# Fitting an antibody to the quinol monooxygenase YgiN

This site on the alphaproteobacterial quinol monooxygenase YgiN mixes hydrophobic side chains with lysines, glutamates and exposed backbone. A binder must cover the greasy patches without stripping water from polar groups and leaving them unpaired. All structures and binding outcomes described here were computed rather than measured.

Target sequence: MSHHASIPNIRKIVRIEAKAGLADQMRAALLELERATRPEPGCREFMFFQALDNPGLFLLVEDFANAAALEEHMKLPHTQKFFSLGLAASVKPIDPAWMS

Starting antibody Fv: VH: QVQLVQSGAEVKKPGASVKVSCKAFGYTFTDYLIHWVRQAPGQGLEWVGWIFPLSGSANYAQKFQGRVTMTRDTSISTAYMELSRLRSDDTAVYYCARSDGEIFPPGTLAYWGQGTMVTVSS VL: DIQMTQSPSSVSASVGDRVTIACRASQSIGALLNWYQQRPGKAPQLLIYAASSLESGVPSRFSGSGSGTDFTLTINSLQPEDFATYYCQQPNINYLTFGGGTKLEIK

A model of the two together, with the target as the first chain:
Amino acid sequence: MSHHASIPNIRKIVRIEAKAGLADQMRAALLELERATRPEPGCREFMFFQALDNPGLFLLVEDFANAAALEEHMKLPHTQKFFSLGLAASVKPIDPAWMS
Amino acid sequence: QVQLVQSGAEVKKPGASVKVSCKAFGYTFTDYLIHWVRQAPGQGLEWVGWIFPLSGSANYAQKFQGRVTMTRDTSISTAYMELSRLRSDDTAVYYCARSDGEIFPPGTLAYWGQGTMVTVSS
Amino acid sequence: DIQMTQSPSSVSASVGDRVTIACRASQSIGALLNWYQQRPGKAPQLLIYAASSLESGVPSRFSGSGSGTDFTLTINSLQPEDFATYYCQQPNINYLTFGGGTKLEIK
């Protein structure tokens, strides 16, 4: 349940690179993760974007209602299953200060 | 750069408690899990649990349920592990370690503190 | 919980040798397997993540392979600084576990 109306939701942009040769597999896996994540309680946004001329490069835009929702997302079987595929070469959050 | 700096060595008697600190530098403290891993002399690595500094909630290995408490103070970017009702077999080096991100497996421990020796003897 | 079994528990080898270390998971973990190196008196260091990806700064003589339940760490052309203990780890944050370790001794 909502624990604090004054605490802002958790918003992040994450840059993701697929391992060489695995862009198509990554795209499919990210779509599956996206679809599984959107119904999660407290998930307000969870959307992947693919670079037009670099099919192995993706951005995640995510918005979770609170820290507990984000923590639950990290623990869920569909999230752990995605990790088990081993498709990512790089995952880096974008510094919010860069976006000011 | 990312750095985790732990408190100094402790000597305790059986039945006492110990609280080890881990101060984080060089990144946004609340964005990553902090894991605790211990290693008894001459033995392997044993996961104790983790804390999510953003929420303050923790997840403990079953072996430590009821004896371990993990906390943090976000104002000083510091995580704590307290182990109570100490026994001689709790003698170990205790490490804090940081995960590598939300989508990248958060149990992949890319950065480690220097370790804190806790000795439990009568 | 997932048990991680390493073999051998120790190995002796000479500089220049090729060494392999095995890790077996009690059930399938896909490619979700890490390797750590721990030199005497030091904290562990991440060596390989996601079964086969080298962490930044790790020499190319190290490689990891496997998926499912069976994994290997290979060191080609062993160097004196590779004297250390190696641990595999399955990093699922619900029940994170390490293997028992493999001590590599240089002759």
């Amino acid at each position: 349940m909502s624990h604090h109306a004054s605490i802002p939701n958790i918003r992040k942009i994450v840059r993701i690179e697929a391992k060489a040769g695995l862009a198509d597999q990554m795209r499919a896996a990210l779509l599956e993760l996206e679809r599984a994540t959107r119904p999660e309680p407290g998930c307000r946004e969870f959307m992947f974007f693919q670079a037009l001329d670099n099919p192995g490069l993706f951005l995640l835009v995510e918005d979770f209602a609170n820290a507990a929702a984000l923590e639950e997302h990290m623990k869920l079987p569909h999230t752990q299953k995605f990790f088990s595929l081993g498709l990512a070469a790089s995952v880096k959050p974008i510094d919010p200060a860069w976006m000011s | 750069q990312v750095q985790l700096v732990q408190s100094g060595a402790e000597v305790k008697k059986p039945g006492a408690s110990v609280k080890v600190s881990c101060k984080a530098f060089g990144y946004t403290f609340t964005d990553y899990l902090i894991h605790w891993v211990r290693q008894a002399p001459g033995q392997g690595l044993e996961w104790v649990g983790w804390i999510f500094p953003l929420s303050g909630s923790a997840n403990y290995a079953q072996k430590f349920q009821g004896r371990v408490t993990m906390t943090r103070d976000t104002s000083i970017s510091t995580a704590y592990m307290e182990l109570s009702r100490l026994r001689s077999d709790d003698t170990a080096v205790y490490y804090c370690a940081r995960s590598d991100g939300e989508i990248f497996p958060p149990g992949t421990l890319a950065y480690w503190g220097q370790g804190t020796m806790v000795t439990v003897s009568s | 919980d997932i048990q991680m079994t390493q073999s051998p528990s120790s190995v002796s080898a000479s500089v220049g040798d090729r060494v392999t270390i095995a890790c077996r998971a009690s059930q399938s973990i896909g490619a979700l397997l890490n390797w750590y190196q721990q030199r005497p008196g030091k904290a562990p260091q991440l060596l390989i993540y996601a079964a086969s990806s080298l962490e930044s700064g790790v020499p190319s003589r190290f490689s990891g392979s496997g998926s499912g339940t069976d994994f290997t760490l290979t060191i080609n052309s062993l160097q004196p600084e590779d004297f250390a203990t190696y641990y595999c780890q399955q990093p699922n944050i619900n029940y994170l576990t390490f293997g028992g370790g493999t001590k590599l001794e240089i002759k």

Antibody residues carry H: for the heavy chain or L: for the light chain, and target residues have no prefix. Numbering is sequential along each chain. Each round edited the parent sequence, meaning the best design so far.

## Round 1: H:E102Y, H:F104N and L:N92F

The predicted grip of the H:E102Y, H:F104N and L:N92F variant on the target loosened. In CDR-H3, H:E102 had formed a salt bridge with K12 while sitting near the like charge of E62. Tyrosine instead hydrogen-bonded to E62, paired its backbone with that of V91, and lay against K12, V14, L70 and P93.

H:N104 kept V91 but lost A88. In CDR-L3, H-bonding from L:N94 to the K75 backbone disappeared, and L:F92 only grazed Q80, where asparagine had packed. These losses may have outweighed the gains, and the edits were dropped.

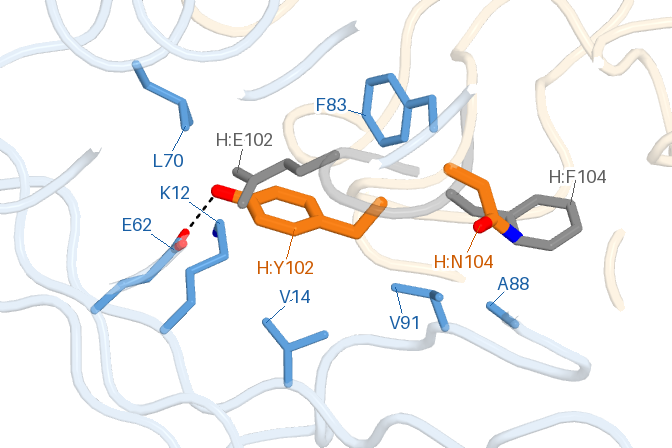
H:E102Y and H:F104N near K12, E62, F83 and V91, with old side chains gray, new ones orange and target residues blue. Here and below, any dashes link polar atoms that lie close in one sampled model; a bond that most other predictions lack is treated as absent in the text.

## Round 2: H:F52N, H:I103G and H:F104N

Engineered into the parent sequence, H:F52N, H:I103G and H:F104N greatly loosened predicted binding. H:F52 in CDR-H2 had covered A67, L70, E71 and M74, while H:I103 and H:F104 together met F48, A88 and V91. The variant could not be placed reliably and was discarded. Removing so much hydrophobic surface at once was a plausible cause.

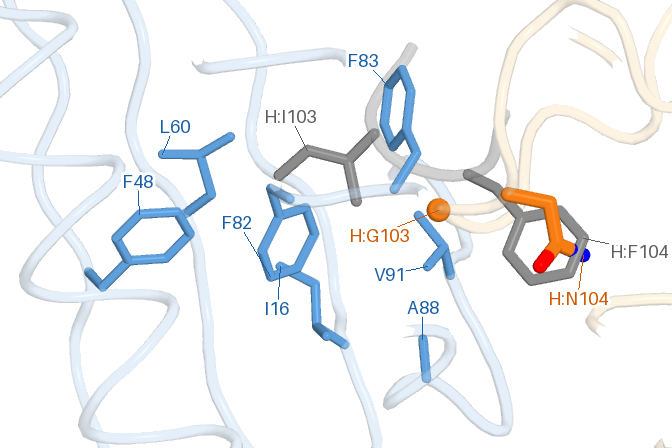
H:I103G and H:F104N, laid onto the parent's pose, near F48, F83, A88 and V91.

## Round 3: H:G101D

In the H:G101D variant, the modelled bond with the target was weaker than in the parent sequence. This CDR-H3 glycine had made no steady contact, and aspartate only brushed V91, K92 and P93. Meanwhile H:E102 lost its K12 salt bridge and H:F104 lost A88, suggesting a disturbed loop. Glycine stayed.

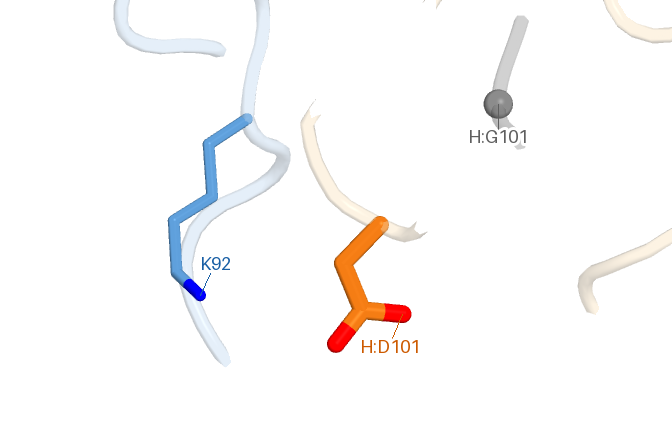
H:G101D near K92, with the old binder laid onto the new pose.

## Round 4: H:I103V, H:F104Y and L:I29R

The computed grip of the H:I103V, H:F104Y and L:I29R variant loosened sharply. Both heavy-chain residues had rested against V91, while L:I29 in CDR-L1 had scarcely reached S84. No dependable structure emerged to explain the loss, and the parent sequence stood.

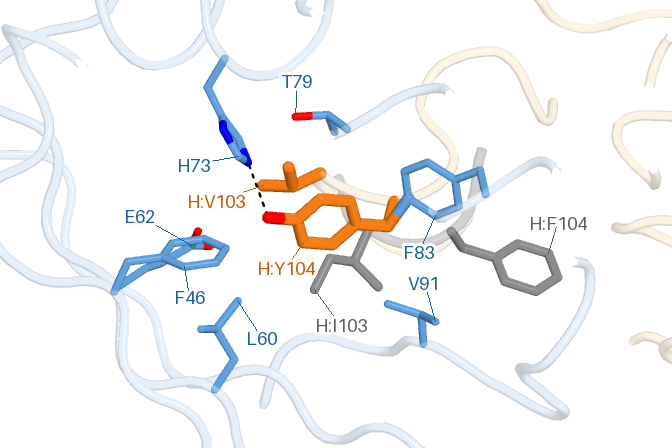
H:F104Y and H:I103V among F46, L60, E62, F83 and V91.

## Round 5: L:S52D

Introducing L:S52D roughly preserved predicted binding. In CDR-L2, aspartate turned a glancing contact with K19 into a salt bridge, while H:E102 lost its packing against K12. Salt bridges often barely repay the cost of desolvating their charges, which may have applied here. The edit was not kept.

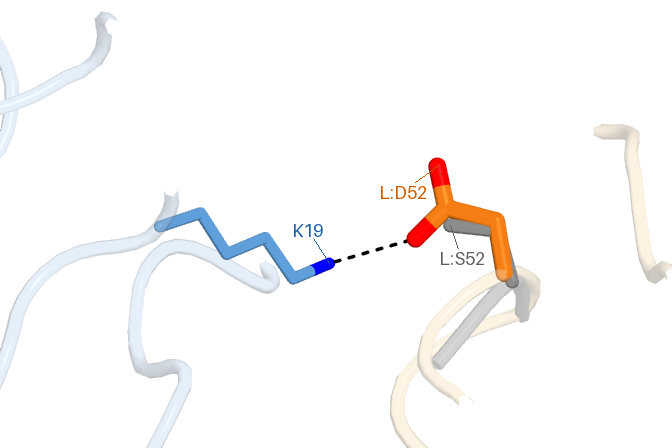
L:S52D beside K19.

## Round 6: H:E102Y, H:F104N and L:L32A

With H:E102Y, H:F104N and L:L32A, the predicted bond was stronger than in the parent sequence. H:Y102 again replaced a likely repulsion from E62 with a hydrogen bond, paired with the V91 backbone, and packed against K12, V14 and P93. Residue H:104 moved from A88 and V91 to F83.

In CDR-L1, leucine had contacted F83 and S84. The smaller L:A32 gave up F83 but added a backbone hydrogen bond with S84, perhaps by allowing a closer approach. Elsewhere, the L:A50 backbone gained a hydrogen bond to K19, and L:I93 lost K75.

Round 1 had the same heavy-chain edits, so the difference lay in adding L:L32A, omitting L:N92F, or both. All three edits entered the parent sequence.

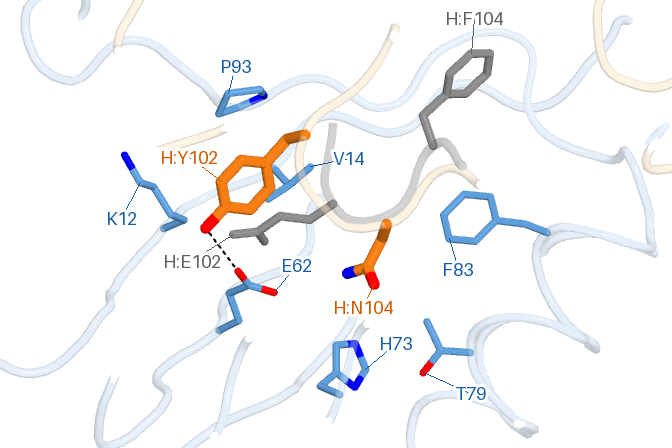
H:E102Y and H:F104N with K12, V14, E62, F83 and P93.

## Round 7: H:I103G

The modelled grip of the H:I103G variant neither tightened nor loosened appreciably. In the new parent, isoleucine lay against L70 and M74, whereas glycine only skimmed F83 and V91. L:I93 regained K75, possibly compensating. The isoleucine seemed dispensable in this setting but was retained.

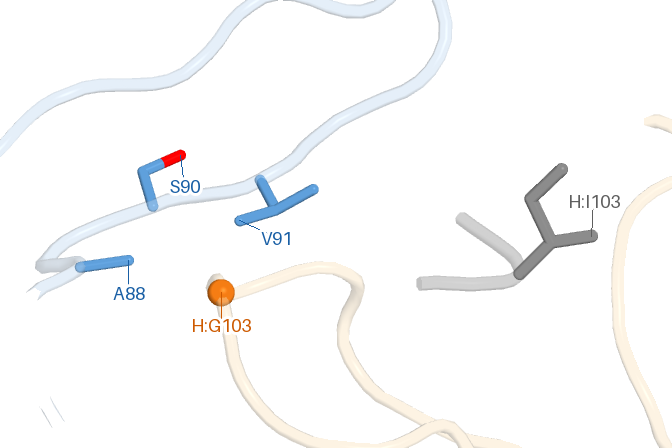
H:I103G near A88, S90 and V91, with the old binder laid onto the new pose.

## Round 8: H:S57Y, H:P105Y and L:A50H

Together, H:S57Y, H:P105Y and L:A50H greatly loosened computed binding. H:Y57 packed against E71 but hydrogen-bonded to K75, where serine had bonded to E71. H:Y105 exchanged proline's F83 packing for a hydrogen bond to the A88 backbone. L:H50 kept G86 but lost K19.

H:N104 also left F83, and L:Y49 lost its bond to the A89 backbone. Uncovering F83 may have been costly, although no single edit could be blamed. None was kept.

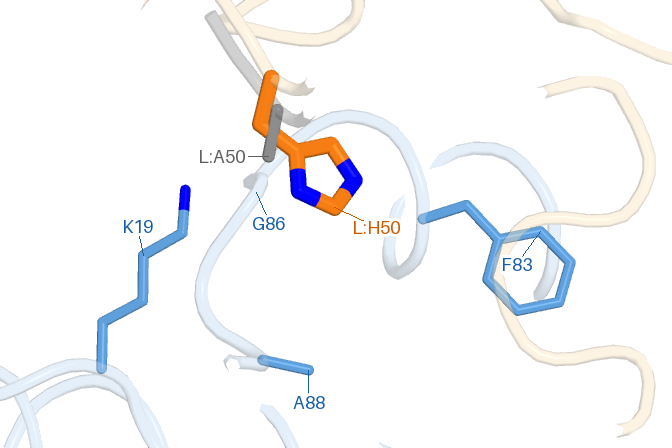
L:A50H near K19, F83, G86 and A88.

## Round 9: H:W50D

In the H:W50D variant, the predicted bond was far weaker than in the parent sequence. This CDR-H2 tryptophan had lain against E71 and K75, and the variant had no reliable placement. Aspartate probably sacrificed a broad packing surface while bringing negative charge near E71. Tryptophan stayed.

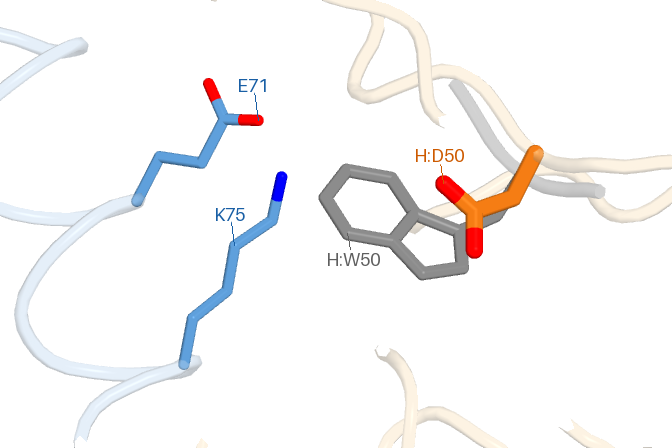
H:W50D with E71 and K75.

## Round 10: H:F52W

The expected grip of the H:F52W variant was about unchanged. Tryptophan maintained contact with L70, E71 and M74 and added A67. However, H:L54 and H:S55 lost A67, and H:S55 lost its hydrogen bond to E71. The larger ring apparently gained at its neighbours' expense, and it was not adopted.

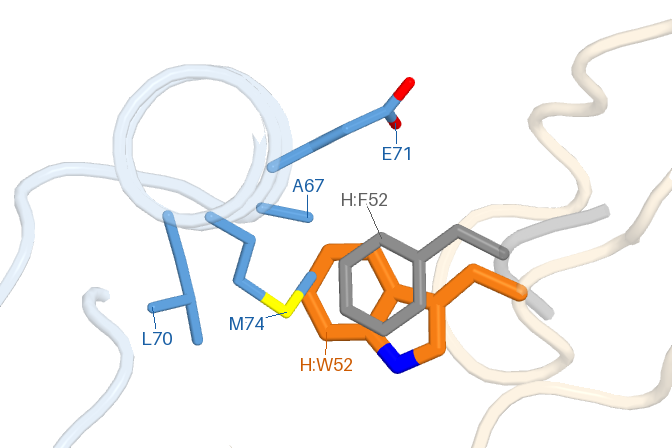
H:F52W beside A67, L70, E71 and M74.

## Round 11: H:D31Q, H:F52D and H:Y102N

Built into the parent sequence, H:D31Q, H:F52D and H:Y102N severely loosened predicted binding. They removed the CDR-H1 charge that paired with K12, the ring covering L70 and M74, and the tyrosine that reached E62. Any of these could have mattered, but no trustworthy pose emerged. All were discarded.

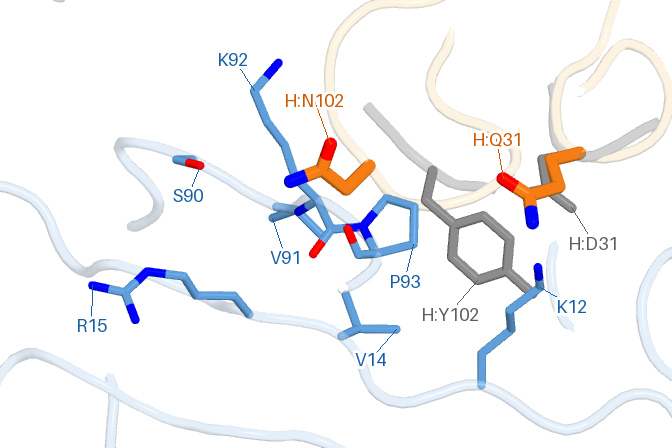
H:Y102N and H:D31Q, laid onto the parent's pose, near K12, V14, V91 and P93.

## Round 12: H:L54I, H:S57W and L:S53I

With H:L54I, H:S57W and L:S53I, the computed bond was much weaker. H:L54 had contacted I10 and A67, while H:S57 and L:S53 had hydrogen-bonded to E71 and K19, respectively. Replacing small hydroxyl-bearing residues with hydrophobic bulk may have left those charges poorly satisfied, though the variant's position was too uncertain to tell. The parent sequence stood.

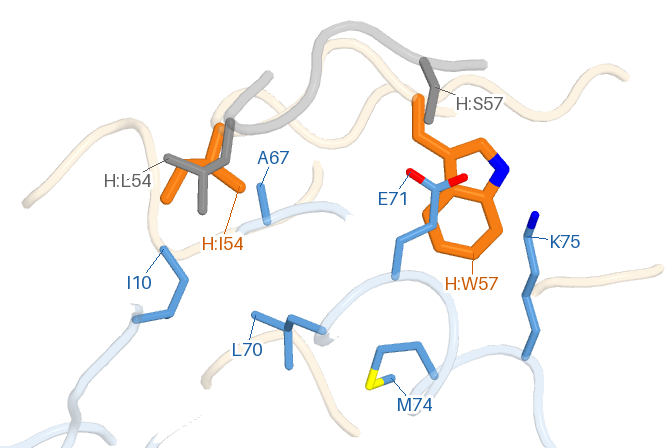
H:L54I and H:S57W near I10, A67, E71 and K75.

## Round 13: H:S57H, H:I103Y and L:A31Q

The predicted grip of the H:S57H, H:I103Y and L:A31Q variant held roughly steady. Histidine preserved the hydrogen bond to E71, and L:Q31 preserved the backbone bond with S84. H:Y103 left L70 and M74 for V14, L60, H73, V91 and E62, hydrogen-bonding to the last.

L:I93 regained K75, but H:N104 lost F83 and L:A50 lost K19. Gains and losses may have cancelled, and the edits were not carried forward.

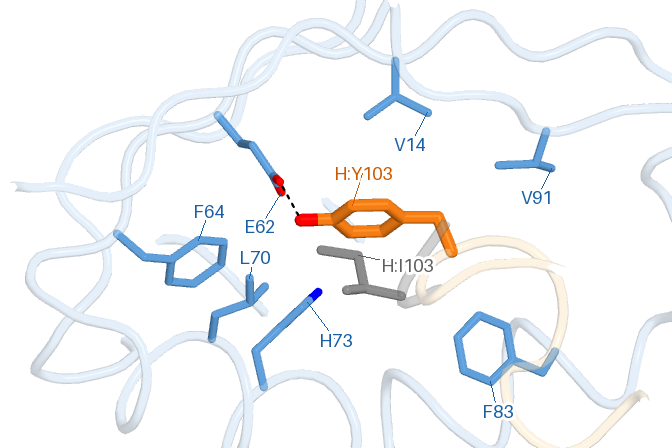
H:I103Y among V14, E62, L70, H73 and V91, with the old binder laid onto the new pose.

## Round 14: H:F52I

Placed in the parent sequence, H:F52I loosened modelled binding. Isoleucine held E71 and M74 but lost L70, although H:D31 gained P93 and H:P105 gained V91. H:L54 and H:S55 suffered the same losses as with the tolerated tryptophan, so the missing ring and its reach to L70 were the likelier explanation. Phenylalanine stayed.

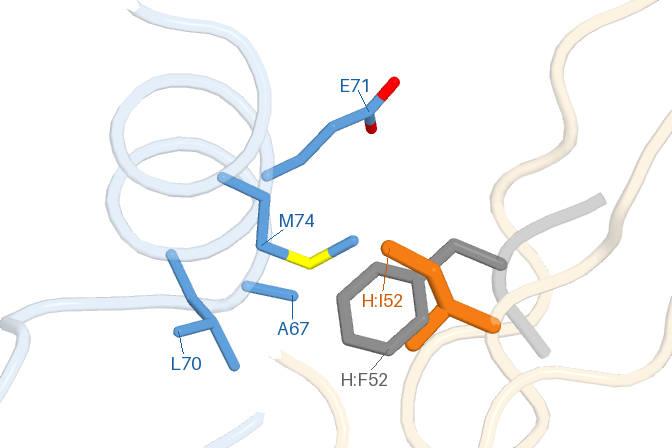
H:F52I beside A67, L70, E71 and M74.

## Round 15: H:L33Y

In the H:L33Y variant, the expected bond was far weaker than in the parent sequence. This CDR-H1 leucine had packed against M74. Tyrosine made only marginal contact with E71 and M74, and H:F52 lost M74 too. The ring was probably too bulky for the space, and leucine stayed.

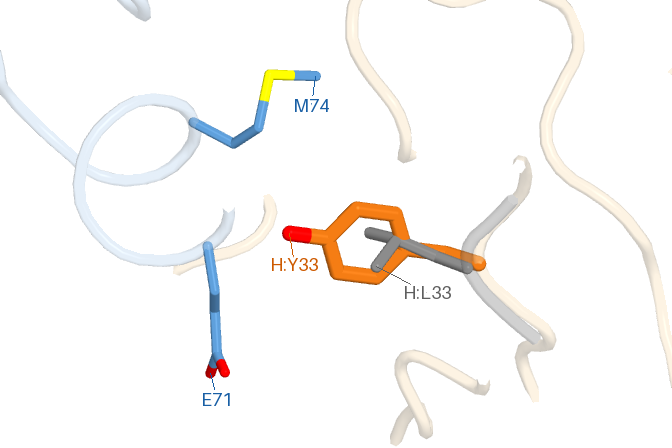
H:L33Y near E71 and M74.

## Round 16: L:G30I

The predicted grip of the L:G30I variant tightened. This CDR-L1 glycine had hardly touched S84, whereas isoleucine settled against S84 and L85. It likely buried additional hydrophobic surface without disturbing its neighbours. The edit was kept.

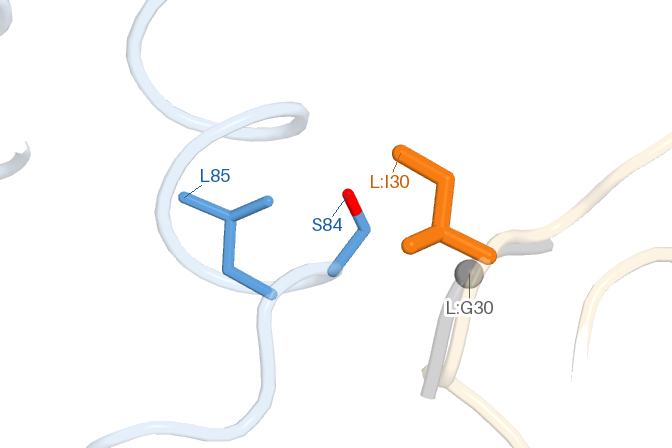
L:G30I beside S84 and L85.

## The resulting design

The best design carried H:E102Y, H:F104N, L:G30I and L:L32A. It was predicted to bind better than the start, with moderate confidence in the modelled interface.

Final sequence: VH: QVQLVQSGAEVKKPGASVKVSCKAFGYTFTDYLIHWVRQAPGQGLEWVGWIFPLSGSANYAQKFQGRVTMTRDTSISTAYMELSRLRSDDTAVYYCARSDGYINPPGTLAYWGQGTMVTVSS VL: DIQMTQSPSSVSASVGDRVTIACRASQSIIAALNWYQQRPGKAPQLLIYAASSLESGVPSRFSGSGSGTDFTLTINSLQPEDFATYYCQQPNINYLTFGGGTKLEIK

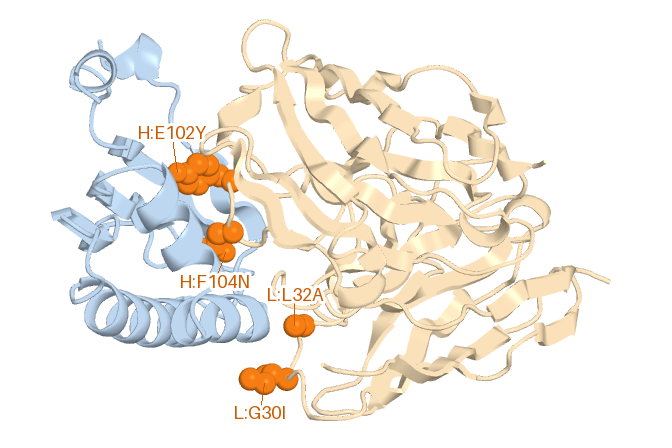
The final complex, with the target pale blue, the binder pale orange and side chains that differ from the start as orange spheres.

## What this target wants from a binder

Along the helix from A67 to K75, the predictions favored tryptophan at H:50, an aromatic ring at H:52 and leucine at H:33. Beside S84 and L85, they favored hydrophobic isoleucine at L:30. Single edits supported these preferences, along with glycine at H:101 and some freedom at H:103.

Tyrosine at H:102, asparagine at H:104 and a small residue at L:32 were favored as a set. The best model also kept H:P105 and H:P106 over F83, acidic H:D31 opposite K12, and small hydrogen-bonding residues at H:55, H:57 and L:53 facing E71 and K19.

The predictions argued against aspartate at H:50 or H:101, tyrosine at H:33, and losing the ring at H:52. Overall, they favored adding contacts while preserving the packing around M74 and F83.